The target is a (2Fe-2S) ferredoxin domain-containing protein from Bdellovibrio.

Target sequence: MKHEENPWSKGIVLICTKCHKSISPKLLEEEGNSADNLKMFLKKSFKESGDGSKIRVVTTSCLDVCIDDTQAVTFASTEGETETFAIHPEKDREKLLKHLYQKIK

Starting antibody Fv, each chain numbered sequentially: VH: EVQLVESGGGLVQPGGSLRLSCAASGFTISTQFIHWVRQAPGKGLEWVASIRSSIGSTYYADSVKGRFTISADTSKNTAYLQMNSLRAEDTAVYYCARLDLFRRPAKNYWGQGTLVTVSS VL: DIQMTQSPSSLSASVGDRVTITCRASQSIDSLLAWYQQKPGKAPKLLIYSATTLQSGVPSRFSGSRSGTDFTLTISSLQPEDFATYYCQQYYSLPLTFGQGTKVEIK

Folding the sequences together gives this model.
């Protein structure tokens, strides 16, 4: 087993696609899977600021952390800390984005 | 209808200061990257600074770092460029712009520009 | 920083001519390149983004292409309203950088 360098210098964001099924449709304005929409939103900002090499955003089918009517998101730092959030995937996305920018400074 | 309107340009002596404004309408400025791009007379385009105030991010070209400050007032939906220690080479038309090119379709909006002349 | 080398700096052409403008990036920028048209006294107008995608409302005589770090803007049949200065711009990373411009003049 060979040790390889991470392509992201600060961390990775994991967004659970299964949470969407546990979110009441009336809470969402956007079409499509809430995890995919949130991923596109976050990646767009990091690309615009030139931070795409610092932080990777991916969707995954299993985090085992879904709470009804919320979107689970995990941030895993290259420094070894992890954080898991249960958020509104549309209303809380700017707060999440601001938090992530602080983490990748 | 989306609009960006720059103001505050004028004649200023070297070492002086000037504050430019960029009033936005048709979208919320605080959740977008807003850029200042300048063009010296007869020359090309040069990026100067960017802000996304909702996340507290500001960025500057090396040529203006330490002299210029970009900011925003969310209640007025307006971005600002405070320019201090002005030099002759800062003479340019200053545009504010939304350069949202990662979006499909792109959202790309420019103001008309405001002229800053730095001369003795 | 990523330098954008644009050529030619100027050209003279007649209405109906095929015009080609090139832009070379100093490093890989994927397809994250835009083309702008600018007329005197006006702000730049976006023509092409993502190297090849035509912006809404832009005539189909404009097209963009990419080969590695070389990018091309083509006007298939030059019209009177196309006499302007053209700029490429990379948006792969900050600082955002522009080509030096190509002035297209009537012959």
């Amino acid at each position: 087993m060979k040790h390889e360098e991470n392509p992201w210098s600060k961390g990775i964001v994991l967004i659970c696609t299964k949470c969407h099924k546990s979110i009441s449709p009336k809470l969402l304005e956007e079409e499509g899977n809430s995890a995919d929409n949130l991923k596109m939103f976050l990646k767009k900002s990091f690309k615009e600021s030139g931070d795409g090499s610092k932080i990777r955003v991916v969707t995954t089918s299993c985090l085992d952390v879904c709470i009804d009517d919320t979107q689970a998101v995990t941030f895993a730092s290259t420094e070894g800390e992890t954080e898991t959030f249960a958020i509104h995937p549309e209303k809380d996305r700017e707060k999440l984005l601001k938090h992530l920018y602080q983490k990748i400074k | 209808e989306v609009q960006l309107v720059e103001s505050g340009g004028g004649l200023v002596q070297p070492g002086g200061s000037l504050r430019l404004s960029c009033a936005a309408s048709g979208f919320t400025i605080s959740t977008q990257f807003i850029h200042w791009v300048r063009q010296a007379p007869g020359k090309g385009l040069e990026w100067v600074a960017s802000i996304r105030s909702s996340i507290g991010s500001t960025y500057y070209a090396d040529s203006v770092k330490g002299r210029f400050t970009i900011s925003a007032d969310t209640s007025k939906n307006t971005a600002y460029l405070q320019m201090n220690s002005l030099r002759a080479e800062d003479t340019a038309v200053y545009y504010c712009a939304r350069l949202d090119l990662f979006r499909r379709p792109a959202k790309n909006y420019w103001g008309q520009g405001t002229l800053v002349t730095v001369s003795s | 920083d990523i330098q954008m080398t644009q050529s030619p700096s100027s050209l003279s052409a007649s209405v109906g001519d095929r015009v080609t403008i090139t832009c070379r990036a100093s490093q890989s920028i994927d397809s994250l390149l835009a083309w702008y048209q600018q007329k005197p006294g006006k702000a730049p107008k976006l023509l092409i983004y993502s190297a090849t995608t035509l912006q809404s409302g832009v005539p189909s005589r404009f097209s963009g292409s990419r080969s590695g770090t070389d990018f091309t803007l083509t006007i298939s049949s030059l019209q009177p309203e196309d006499f302007a200065t053209y700029y490429c711009q990379q948006y792969y990373s900050l600082p955002l950088t522009f080509g030096q411009g190509t002035k297209v003049e009537i012959k």

All structures here are computed, as is every verdict on whether a mutation strengthens, weakens or preserves binding; nothing is measured.

The first step puts arginine in place of heavy Ser54, leucine in place of heavy Ile55, proline in place of heavy Ser57 and glycine in place of heavy Tyr59, and comes out far behind the starting design in the prediction. In the original CDR-H2, the serine hydrogen-bonds to target Glu94, while the isoleucine lies against target Leu97, Lys98 and Tyr101. The variant has no reliable pose; proline and glycine may disturb the loop, but no single mutation can be blamed.

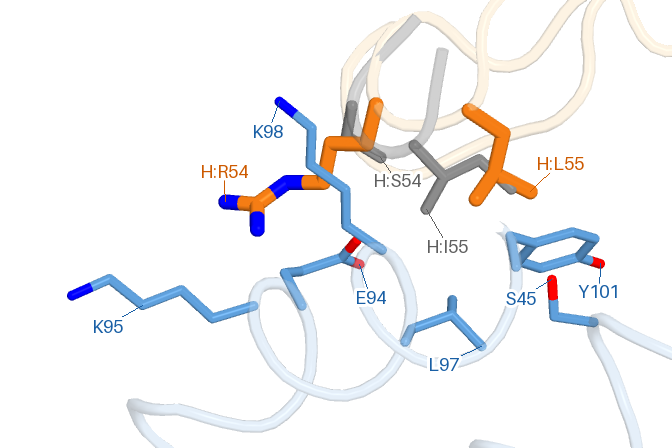
Heavy Leu55 and Arg54 overlaid on the earlier pose near target Glu94, Leu97, Lys98 and Tyr101, with old side chains gray, new ones orange and target residues blue. Here and below, any dashes link polar atoms that lie close in one sampled model; the text counts only contacts that most of the models share.

Valine in place of light Leu94 also falls far behind. The CDR-L3 leucine rests on target Ser49. Valine is shorter and may not reach, though the modelled complex is too uncertain to confirm that.

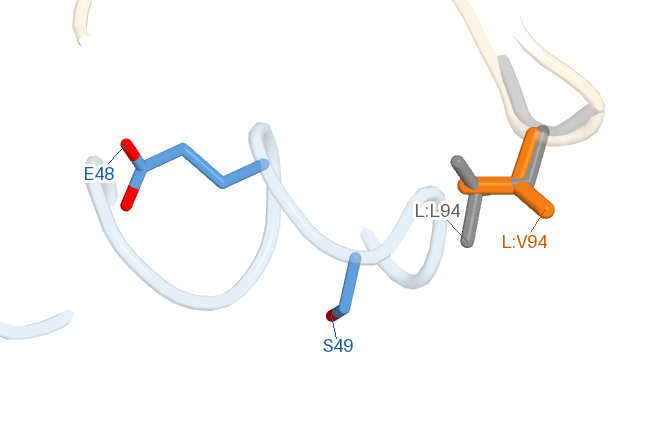
Light Val94 overlaid on the earlier pose beside target Glu48 and Ser49.

With arginine in place of heavy Leu99 and glutamate in place of light Leu94, the design lands far behind. The heavy leucine only grazes target Glu48, next to the light leucine's partner, target Ser49. No dependable pose emerges, perhaps because charges are costly to accommodate where two nonpolar side chains sat.

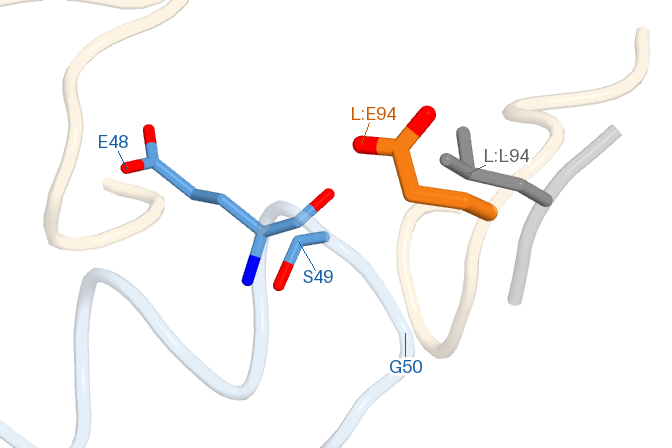
Light Glu94 superposed on the earlier pose near target Glu48, Ser49 and Gly50.

Next come asparagine in place of heavy Asp100 and leucine in place of heavy Phe102, a pair the prediction puts far behind. In CDR-H3, the aspartate forms a salt bridge with target Lys44, and the ring covers target Lys47 and Glu48. Removing both charge and ring may be why the variant cannot be placed with confidence.

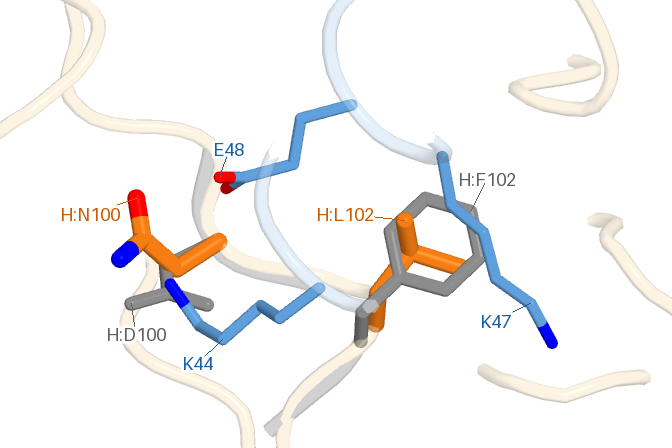
Heavy Leu102 and Asn100 overlaid on the earlier pose by target Lys44, Lys47 and Glu48.

Asparagine in place of heavy Thr31 trails by a wide margin. The CDR-H1 threonine leans on target Glu94, a modest contact that does not explain so large a drop, and the new pose is unreliable.

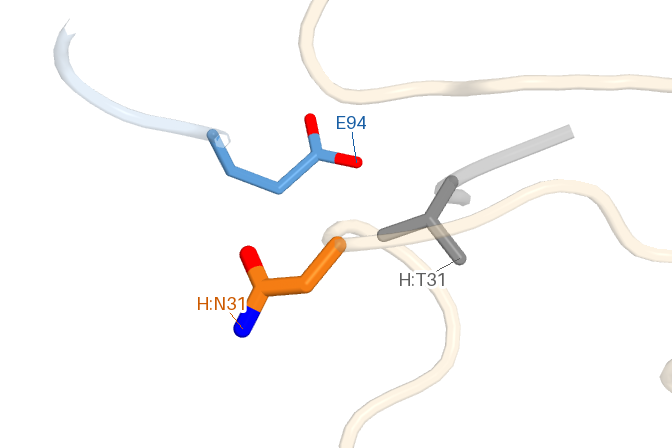
Heavy Asn31 with target Glu94.

Proline in place of heavy Thr31 comes out far behind as well, again with no clear placement against target Glu94. That two such different replacements fare alike suggests threonine's particular shape or hydroxyl matters.

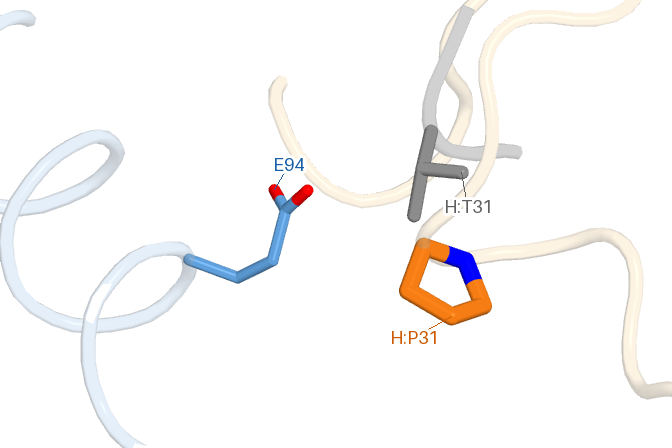
Heavy Pro31 with target Glu94.

Still on the starting design, alanine in place of heavy Ser57 and arginine in place of heavy Tyr59 come out ahead in the prediction, giving a new running best. The alanine nestles against target Tyr101, which the serine hardly reached. Where the tyrosine simply rested on target Ser49, the arginine hydrogen-bonds to that residue's backbone and to target Tyr101, and forms a salt bridge with target Asp51. These links plausibly outweigh its closeness to the positive target Lys54, though the two mutations cannot be credited separately. Nearby, heavy Arg52 gains a salt bridge to target Glu48, and heavy Ile55 a backbone hydrogen bond to target Gln102.

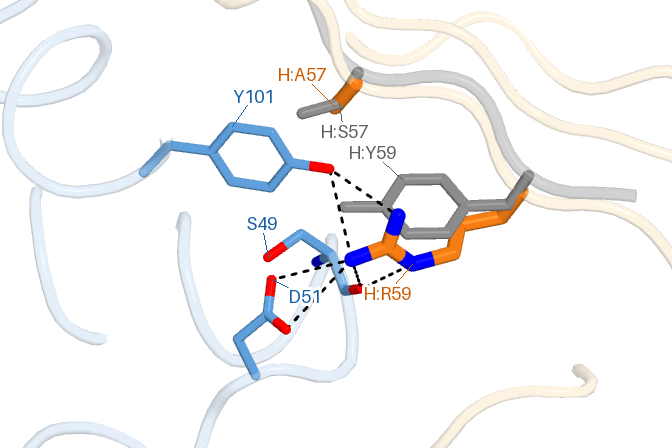
Heavy Arg59 and Ala57 with target Ser49, Asp51 and Tyr101.

On this background, leucine in place of heavy Thr31, methionine in place of heavy Ser54, glutamate in place of heavy Asp100 and tryptophan in place of heavy Phe102 leave the design far behind. Every replacement is larger, so crowding around target Glu94 and along target Lys44, Lys47 and Glu48 is possible, but there is no trustworthy pose to check.

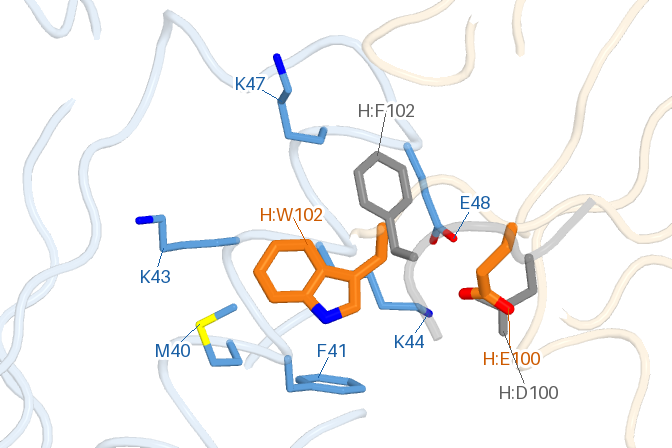
Heavy Trp102 and Glu100 superposed on the earlier pose near target Lys44, Lys47 and Glu48.

Another step combines tyrosines in place of heavy Thr31 and Phe33, threonine in place of heavy Ser54 and leucine in place of heavy Ala57. It finishes far behind the running best. The original residues fit against target Glu94, Glu48, Ser49 and Tyr101. Added bulk may spoil that fit, although the variant's own contacts are uncertain.

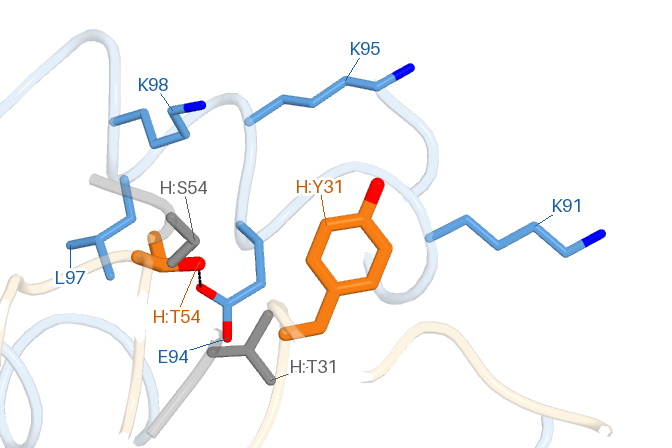
Heavy Thr54 and Tyr31 around target Lys91, Glu94 and Lys98.

Alanine in place of heavy Thr31, valine in place of heavy Gly56, glycine in place of heavy Arg59 and glutamate in place of light Tyr92 together drop far behind. Glycine cannot supply the arginine's links to target Ser49, Asp51 and Tyr101, and the tyrosine ring that lay on target Lys47 is gone. Either loss could contribute to the poorly defined complex.

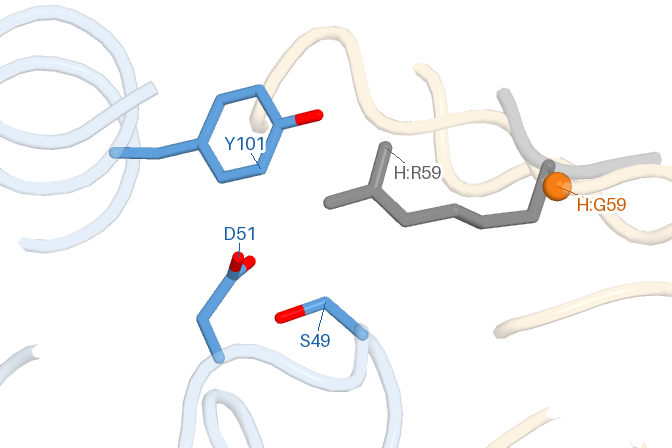
Heavy Gly59 overlaid on the earlier pose by target Ser49, Asp51 and Tyr101.

With histidines in place of heavy Phe33 and Arg52, glutamate in place of heavy Ser54 and methionine in place of heavy Gly56, the variant ranks far behind. Its pose is unsettled, but the shorter, mostly neutral histidine is unlikely to reproduce the arginine's salt bridges to target Glu48 and Glu94. The new glutamate may also repel the latter.

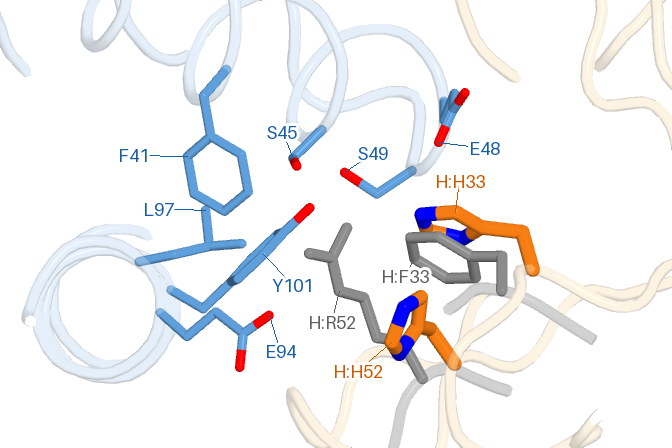
Heavy His33 and His52 with target Ser45, Glu48, Ser49 and Glu94.

Tyrosine in place of light Leu94 moves ahead in the prediction and is carried forward. The leucine, by now resting on target Gly50, offered only nonpolar contact. Tyrosine lies against target Ser49 and hydrogen-bonds to the backbone of target Glu48, although light Tyr92 loses its packing on target Lys47. Since valine fared badly here, the likely advantage is a long ring carrying a hydrogen-bond donor at its tip.

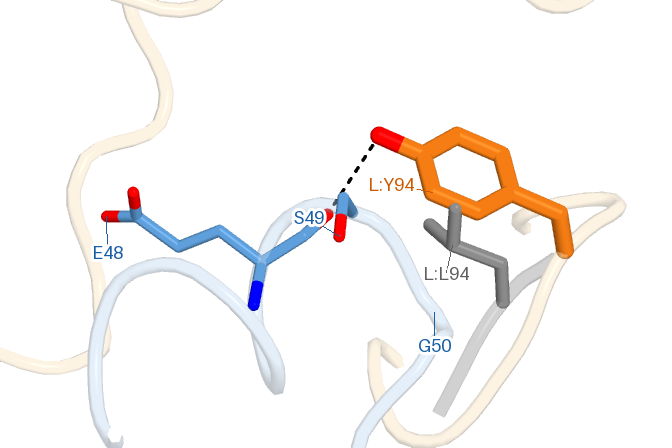
Light Tyr94 with target Glu48, Ser49 and Gly50.

Then glutamine in place of heavy Ile55, leucine in place of heavy Arg59, glutamate in place of heavy Phe102 and arginine in place of light Tyr94 send the design far behind. Three packing side chains become strongly polar, the partner for target Asp51 disappears, and an acid would face target Glu48. Any of these might account for the lack of a credible pose.

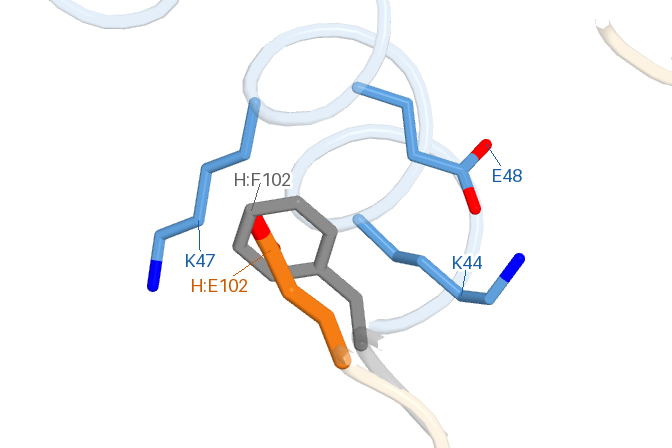
Heavy Glu102 superposed on the earlier pose near target Lys44, Lys47 and Glu48.

Glutamate in place of heavy Arg52, asparagine in place of heavy Ser54, aspartate in place of heavy Gly56 and tyrosine in place of heavy Arg59 come out far behind in the prediction. Both arginines formed salt bridges, and the new glutamate would sit near target Glu48 and Glu94. Repulsion is a reasonable guess, with no firm pose to support it.

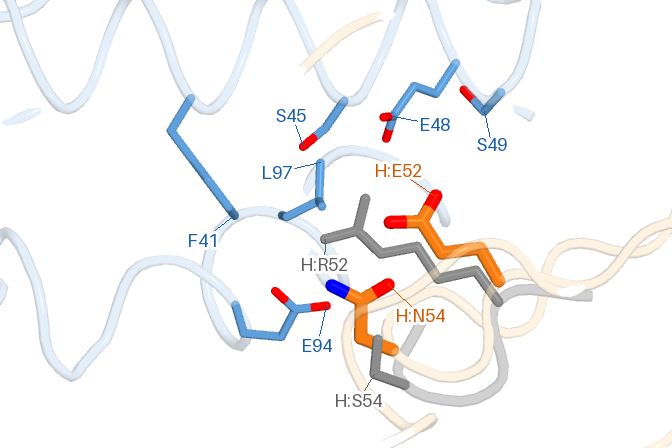
Heavy Glu52 and Asn54 overlaid on the earlier pose by target Ser45, Glu48 and Glu94.

The next step brings tyrosine in place of heavy Gln32, leucine in place of heavy Phe33, aspartate in place of heavy Gly56 and glutamine in place of heavy Arg103. It comes out ahead and becomes the running best. The glycine merely brushed target Tyr101 and Gln102, whereas the aspartate forms a salt bridge with target Lys98, suggesting that the previous step suffered from its other mutations. The glutamine packs against and hydrogen-bonds to target Lys44, which the like-charged arginine scarcely touched.

The leucine keeps the phenylalanine's contact with target Glu48 but not with target Ser49, and heavy position 32 makes no lasting contact before or after. Meanwhile, heavy Asp100 loses its salt bridge to target Lys44, heavy Arg59 its hydrogen bond to target Tyr101, and heavy Ser54 its packing on target Glu94. The net gain belongs to the mutations as a group.

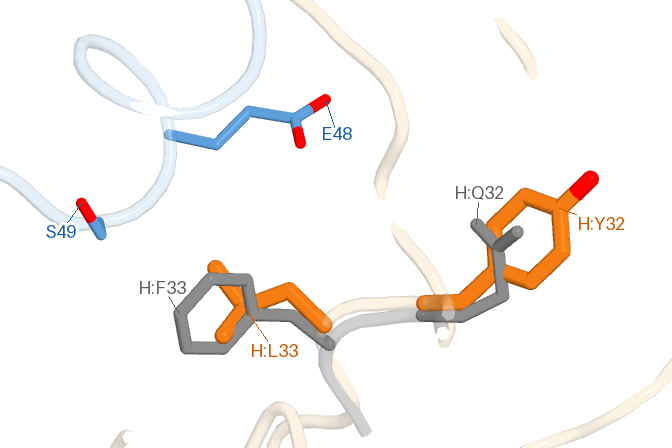
Heavy Leu33 and Tyr32 with target Glu48 and Ser49.

This design is the best overall, far ahead of the start in the prediction and with a confidently modelled interface. It carries heavy Tyr32, Leu33, Asp56, Ala57, Arg59 and Gln103, plus light Tyr94.

Final sequence: VH: EVQLVESGGGLVQPGGSLRLSCAASGFTISTYLIHWVRQAPGKGLEWVASIRSSIDATRYADSVKGRFTISADTSKNTAYLQMNSLRAEDTAVYYCARLDLFQRPAKNYWGQGTLVTVSS VL: DIQMTQSPSSLSASVGDRVTITCRASQSIDSLLAWYQQKPGKAPKLLIYSATTLQSGVPSRFSGSRSGTDFTLTISSLQPEDFATYYCQQYYSYPLTFGQGTKVEIK

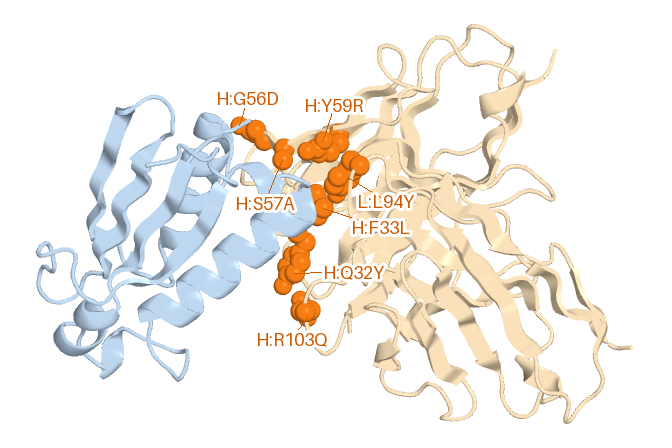
The whole final complex, with the target pale blue, the binder pale orange and side chains that differ from the start as orange spheres.

On this mostly helical, highly charged surface, the predictions favor matching charges locally, chiefly through CDR-H2: heavy Arg52 for target Glu48 and Glu94, heavy Arg59 for target Asp51, and heavy Asp56 for target Lys98. Neutral hydrogen-bonding side chains complement these, with heavy Ser54 at target Glu94, heavy Gln103 at target Lys44 and light Tyr94 at the backbone of target Glu48. Only that tyrosine's benefit is isolated by a single mutation.

For packing, the favored design keeps nonpolar heavy Ile55 and small heavy Ala57 around target Tyr101, hydrophobic heavy Leu33 and Phe102 over target Glu48, and heavy Thr31 against target Glu94. The predictions argue against asparagine or proline at heavy 31 and valine at light 94. Less directly, from combined mutations, they discourage removing the CDR-H2 arginines, enlarging several contact residues together or pointing acids at the target's glutamates.